The target is an SCP2 sterol-binding domain-containing protein from Bacillaceae.

Target sequence: MFIVTECMELSLFLNEFNNRFVQNSHLNLLLPNQAIIVNFESNKEKVQVVLTARGLELSNRQQSPADISLGAEPQQFYELLSGKEKLQKLISRQSIICQGKFRYILLLESLFALNIKGEGEEKNA

Starting minibinder sequence: MSIIEEALEEYKETLKELMSVNVEDDDVLKEFYEKKKKEGVDPLKLEILINVKVNAKNEIIRKVLSQ

Folding the sequences together gives this model.
């Protein structure tokens, strides 16, 4: 029997998110010139993302202290990064554990909301 | 014109208020955010305004506010 394992890898979700972001260059107005360091952590993976106006850089090395850290199961990260659910809602339901300042939560919220597959891709397809 | 620029223009008065908010103080920022949401400002556009201020995009802010 062939068992199809859904690809619920955090790094895959983040790479797909970044691919959409580079096609949405107007979103760089939401990002700082200085780096903002974001940790995404699940039970299987830890990915550090460096966010700037120039794009997202993914690393599986923890080189810098994070400005904001998110801990969740891969399914919650998929919902967040695909735009299916809001970050603040996931935090309030304790589906994502967040450590960081509120201003970084708002930064991520707008990026997740605007860099979604459905709205941009439908208009471009 | 991008959705970001549209938000800044649409909510120019809210942007003016935001200029006097100490965005480095999380409690002050959260209070402002919740207040404007209750007043009926669209949450996504409000988040856009705040991020533009927090990230010090002063050129576009000045352009919008000088009109």
């Amino acid at each position: 029997m062939f068992i199809v394992t859904e690809c619920m890898e955090l790094s895959l979700f983040l790479n797909e998110f970044n691919n959409r972001f580079v096609q949405n260059s107007h979103l760089n107005l939401l990002l700082p010139n200085q780096a903002i360091i974001v940790n995404f952590e699940s039970n299987k993976e830890k990915v550090q993302v460096v966010l700037t106006a120039r794009g997202l850089e993914l690393s599986n090395r923890q080189q810098s202290p994070a400005d904001i850290s998110l801990g969740a199961e891969p399914q919650q990260f998929y919902e967040l990064l695909s735009g299916k659910e809001k970050l603040q809602k996931l935090i309030s339901r304790q589906s994502i554990i967040c450590q960081g300042k509120f201003r970084y939560i708002l930064l991520l919220e707008s990026l997740f909301a605007l860099n979604i597959k459905g709205e941009g891709e439908e208009k471009n397809a | 014109m991008s959705i970001i620029e549209e938000a800044l223009e649409e909510y120019k008065e809210t942007l003016k208020e935001l200029m006097s908010v100490n965005v480095e103080d999380d409690d002050v920022l959260k209070e402002f955010y919740e207040k404007k949401k209750k007043e009926g400002v669209d949450p996504l556009k409000l988040e856009i305004l705040i991020n533009v201020k927090v990230n010090a995009k002063n050129e576009i802010i000045r352009k919008v506010l000088s009109q």

All structures and outcomes here are computed predictions, not experimental measurements.

The first variant makes the mutation E47→D in helix 4 of the starting binder, which serves as the template. E47 hydrogen bonds to target Q88 and lies against target E109, a like charge. The mutation is predicted to be neutral, and the template stays. D47 remains near E109 but loses the hydrogen bond, and binder L44 slips off target S110. The bond to Q88 therefore seems to add little.

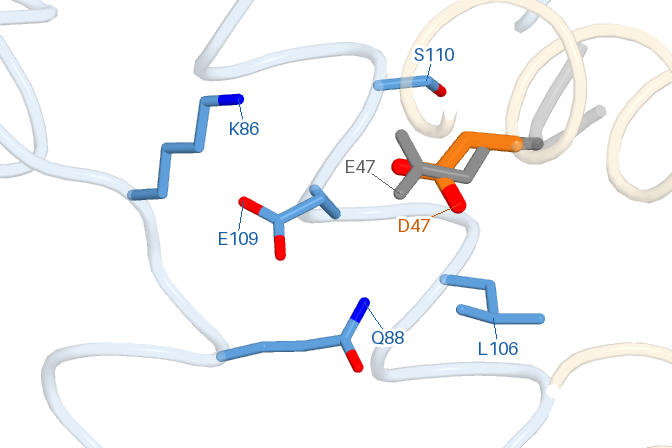
E47→D near target Q88, E109 and S110, with the old side chain in gray, the new one in orange and target residues in blue. Here and below, any dashes link polar atoms that lie close in one sampled model; the text follows the consensus of the predictions, so the two can differ.

In helix 3, L29→F replaces a binder leucine that rests on target F102 and R103. The variant ranks lower than the template and is dropped. F29 keeps both neighbours and also reaches target L106, so lost contact does not explain the result. The rigid ring may fit this spot less comfortably than leucine.

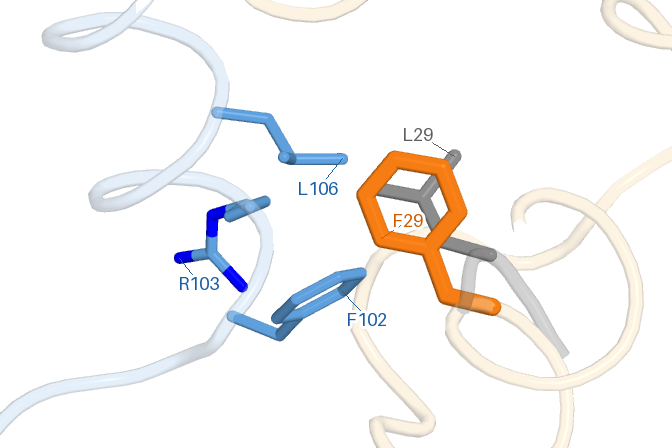
Binder L29→F beside target F102, R103 and L106.

K30→M changes the next binder residue, a lysine lying against target F102. The modelled interaction is essentially unchanged, and K30 stays. M30 covers the same ring, while binder V54 loses touch with target R103. Lysine probably contributes here through its hydrocarbon stem, which methionine can imitate without the charge.

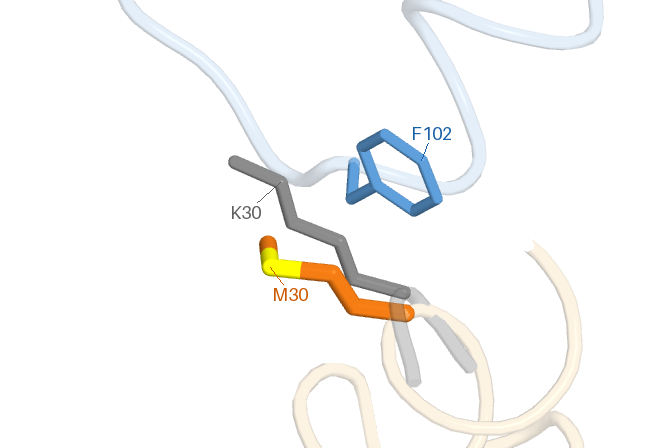
K30→M next to target F102.

I60→T alters a helix 5 residue that only grazes target L29. This variant ranks level with the template and is not kept. The smaller, more polar threonine makes the same glancing contact, which suggests that position 60 is too peripheral for the swap to matter.

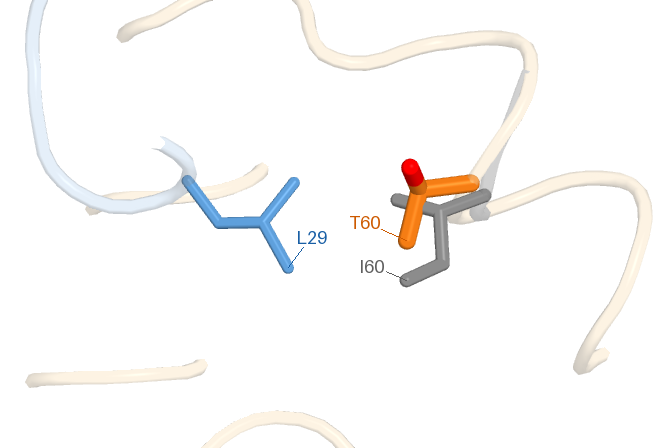
I60→T with target L29.

K57→L falls in the loop after helix 4, where the lysine leans on target L29 and hydrogen bonds to the backbone of target L31. The mutation is predicted to be deleterious, so K57 remains. L57 only brushes target L29, and its side chain cannot donate a hydrogen bond. The site likely suits lysine because it combines a long stem for packing with a polar tip that reaches the backbone.

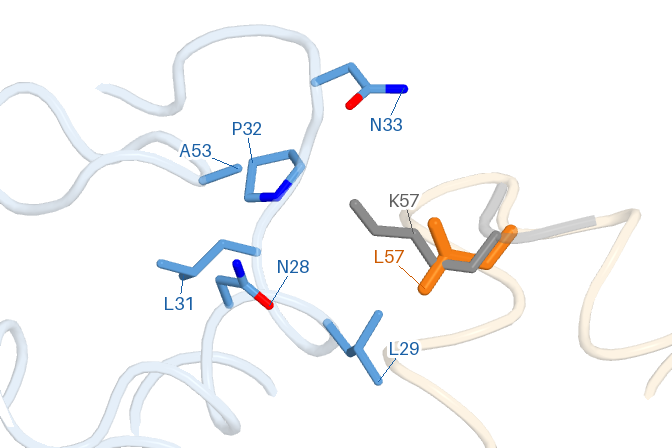
K57→L near target N28, L29, L31 and P32.

D26→L + K57→S pairs a change at that lysine with one in helix 3, where D26 sits against target K101 and F102 and hydrogen bonds to the F102 backbone. The modelled interaction gets much weaker, and both mutations are discarded. L26 touches target K101 and R103 without the hydrogen bond, and S57 has no lasting contact. Binder L29 also comes away from target F102 and R103, and binder L44 from target S110. Losing backbone bonds at separate parts of the site plausibly loosens the whole interface, though neither mutation's share is isolated.

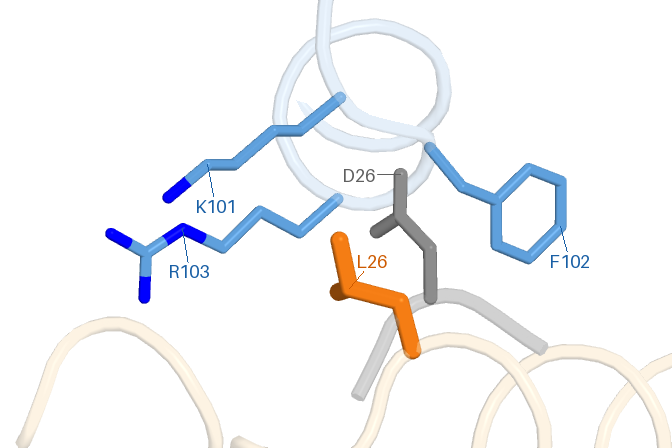
D26→L with target K101, F102 and R103.

I3→R puts a charge in helix 1, in place of an isoleucine that contacts target L114. By the model, the variant is about as likely to bind as the template, which keeps I3. R3 still lies against L114, presumably through its aliphatic stem. Binder K57 adds a hydrogen bond to the backbone of target N28, with no evident benefit.

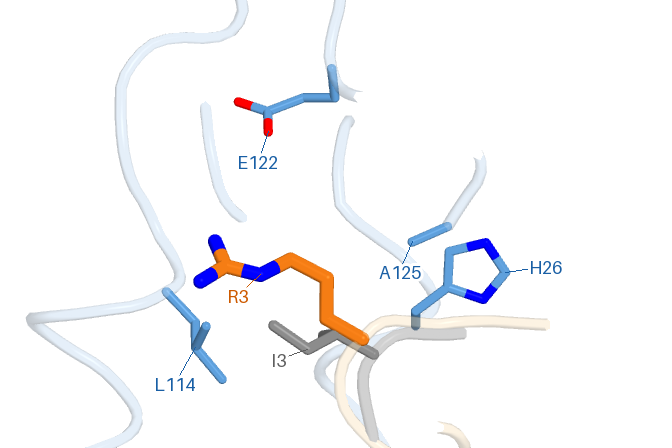
I3→R with target H26, L114, E122 and A125.

L44→H replaces a helix 4 leucine nestled against target S110, A113 and L114. The predicted effect is neutral, and the template is unchanged. H44 retains only a faint contact with A113. Since this packing can go without a clear cost, L44 probably carries little of the interface.

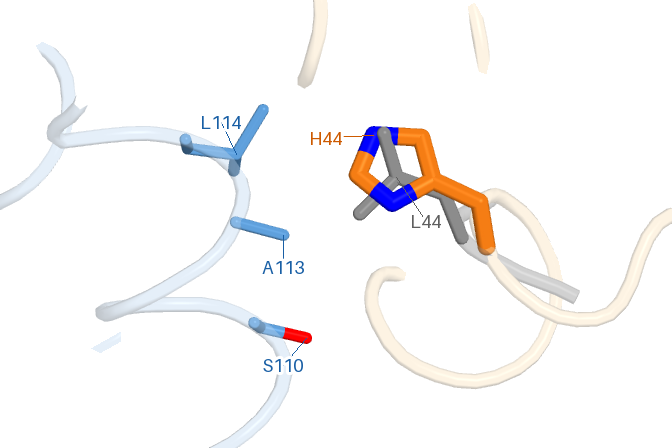
L44→H beside target S110, A113 and L114.

Farther along helix 4, N55→D changes an asparagine that hydrogen bonds to the backbone of target L30 and touches target L31 and P32. The variant ranks about the same and is set aside. D55 sits against target P32 and N33, hydrogen bonding to both the backbone and side chain of N33. Elsewhere, binder S2, I4 and I48 lose contact with target H26, L27 and L30, respectively. The new polar bonds may offset those losses.

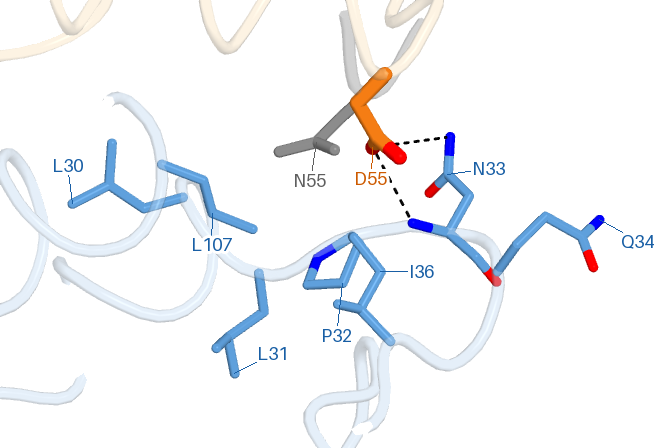
N55→D near target L30, L31, P32 and N33.

N51→W + N55→L replaces that asparagine along with another a turn away. N51 hydrogen bonds to target S110 and to the backbone of target L106 and L107, and also presses against L107. By the model, the variant is less likely to bind, so both asparagines stay. W51 meets target L30, I36 and L107 and bonds to the L30 backbone, while L55 touches target L30 and P32. Binder L44 and I48 lose target S110 and L30, respectively. The added hydrophobic bulk apparently cannot replace the original hydrogen bond network, but the cost cannot be assigned to either mutation alone.

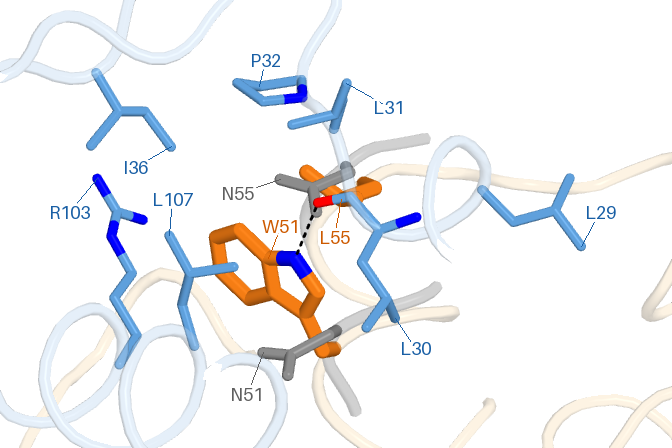
N51→W + N55→L among target L30, P32, I36 and L107.

S2→N + E6→K alters the binder's N-terminal end. S2, in the opening loop, touches target H26, while E6 in helix 1 has no persistent partner on the target. The pair is predicted to be beneficial, and this variant becomes the template. N2 still touches H26 and K6 makes no stable contact, while binder L29 loses target F102 and binder V54 loses target R103. These contacts do not explain the gain. The charge reversal or a change at the start of the helix might contribute, but the two mutations are not tested separately.

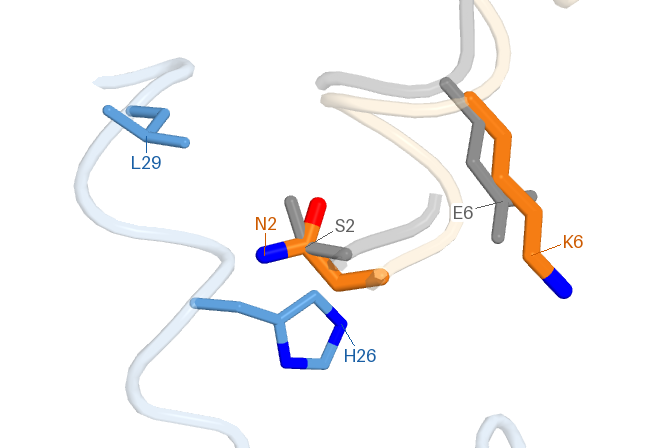
S2→N + E6→K with target H26 and L29.

On the new template, K30→R revisits the helix 3 lysine that lies on target F102. The modelled interaction holds steady, and the mutation is not carried forward. R30 contacts the same ring. Lysine, methionine and arginine all behave alike here, consistent with a long, flexible side chain being sufficient whether charged or not.

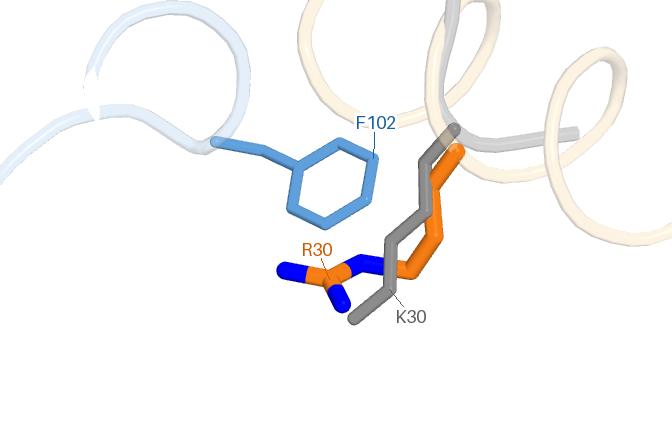
K30→R next to target F102.

D25→P sits in the loop just before helix 3, at a residue with no sustained target contact. The variant ranks far lower and is rejected. P25 has no steady contact either, but the binder shifts on the target. Binder I4 and L44 lose target L27 and S110, respectively, and binder E47 loses its bond to target Q88. Proline restricts the backbone, and an aspartate just before a helix often caps it, so the mutation may disturb the geometry that places binder E24 and D26 at the interface.

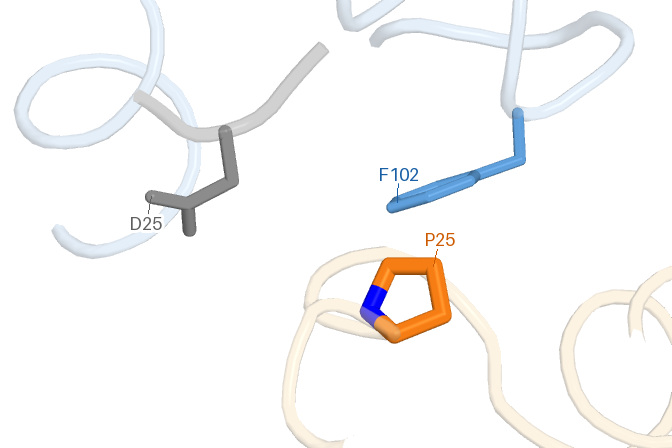
D25→P near target F102, with the old binder laid onto the new pose.

V23→I + Q67→S changes two loop residues: V23 just skims target R103, and the C-terminal Q67 makes no regular contact. The combination is predicted to be neutral and is not adopted. I23 and S67 are as marginal as the residues they replace. Binder L29 and V54 regain target F102 and R103, respectively, and binder N55 adds a backbone hydrogen bond with target N33, while binder D26 loses one to the R103 backbone. These rearrangements may cancel out or simply count for little.

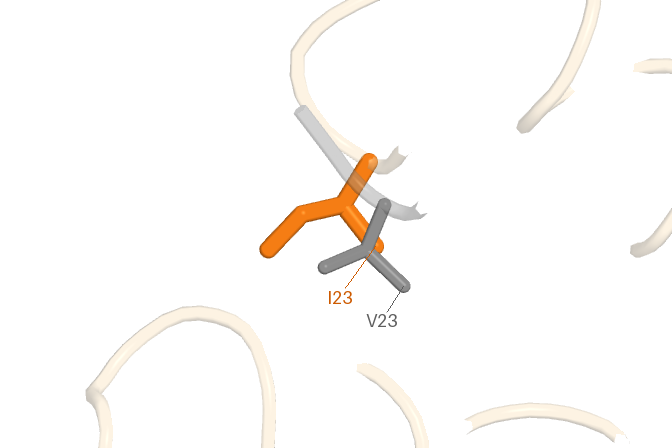
V23→I, with no target residue close enough to be drawn.

I48→S puts a small polar residue in helix 4, where isoleucine packs against target L30 and L114. The modelled interaction gets stronger, and S48 joins N2 and K6 in the template. The serine only lightly touches target L30, S110 and L114, and binder L44 loses S110. The gain belongs to this mutation, although the reduced packing does not account for it. One possibility is that a smaller side chain relieves crowding and lets helix 4 settle better around nearby N51.

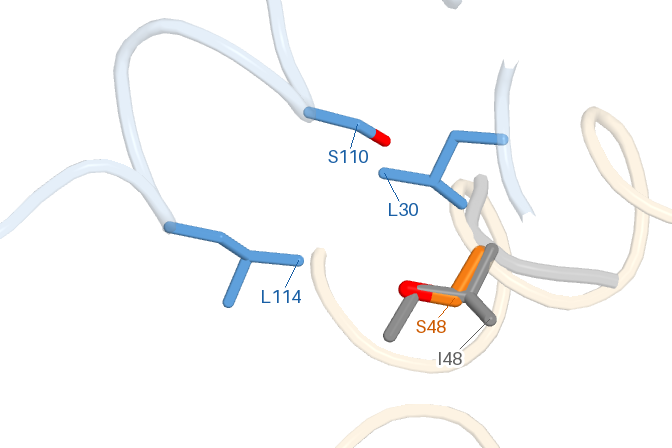
I48→S with target L30, S110 and L114.

Y33→S replaces a helix 3 tyrosine that hydrogen bonds to target Q88 and lies against target Q88, F102 and L106. The mutation is predicted to be deleterious, and Y33 is retained. S33 touches only F102. Binder L44 picks up target A113, and binder E47 gains contact with target L106 and a bond to target S110, without making up the difference. Serine keeps a hydroxyl but probably lacks the reach and ring surface to span this patch.

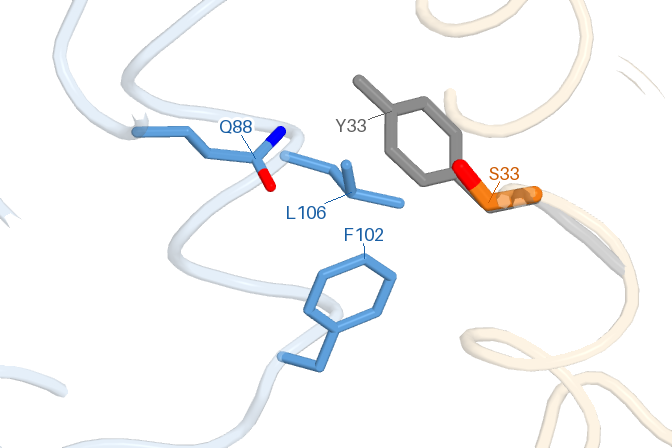
Y33→S beside target Q88, F102 and L106.

The best design overall carries S2→N + E6→K + I48→S. It ranks higher than the starting binder, and its interface is predicted with confidence.

Final sequence: MNIIEKALEEYKETLKELMSVNVEDDDVLKEFYEKKKKEGVDPLKLESLINVKVNAKNEIIRKVLSQ

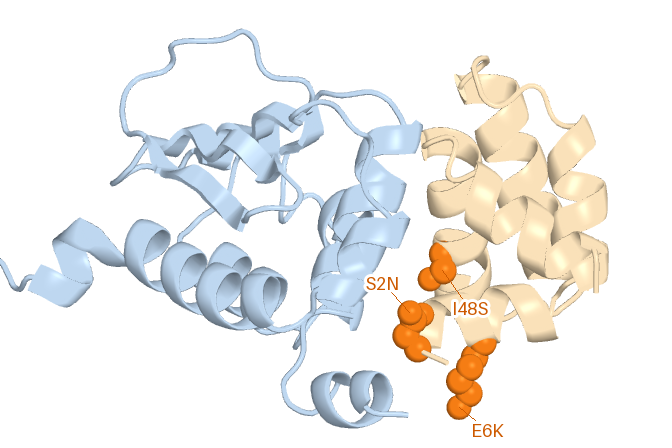
The whole final complex, with the target in pale blue, the binder in pale orange and the side chains of N2, K6 and S48 as orange spheres.

Against this target, the predictions favor a binder that combines hydrogen bonds to the target backbone with well-fitted packing. Binder D26 bonds to the backbone of target F102 and R103, N51 to that of L106 and L107, and K57 to that of L31. The case for a long hydrogen bond donor at 57 is the most direct, since D26 and N51 are changed only in pairs. Position 55 accepts asparagine or aspartate. Around target F102, R103 and L106, the model prefers tyrosine to serine at binder position 33 and leucine to phenylalanine at 29. Binder I4 and I50 also pack against target leucines, and E24 forms a salt bridge with target R103, though none of these is varied.

The predictions also favor a small serine over isoleucine at binder position 48, and N2 together with K6. Positions 3, 23, 30, 44, 47, 60 and 67 tolerate the substitutions tried. The changes to avoid, by the model, are proline at 25, a bulky ring at 29, loss of the ring at 33, and hydrophobic or much shorter replacements for the polar side chains that reach the target backbone.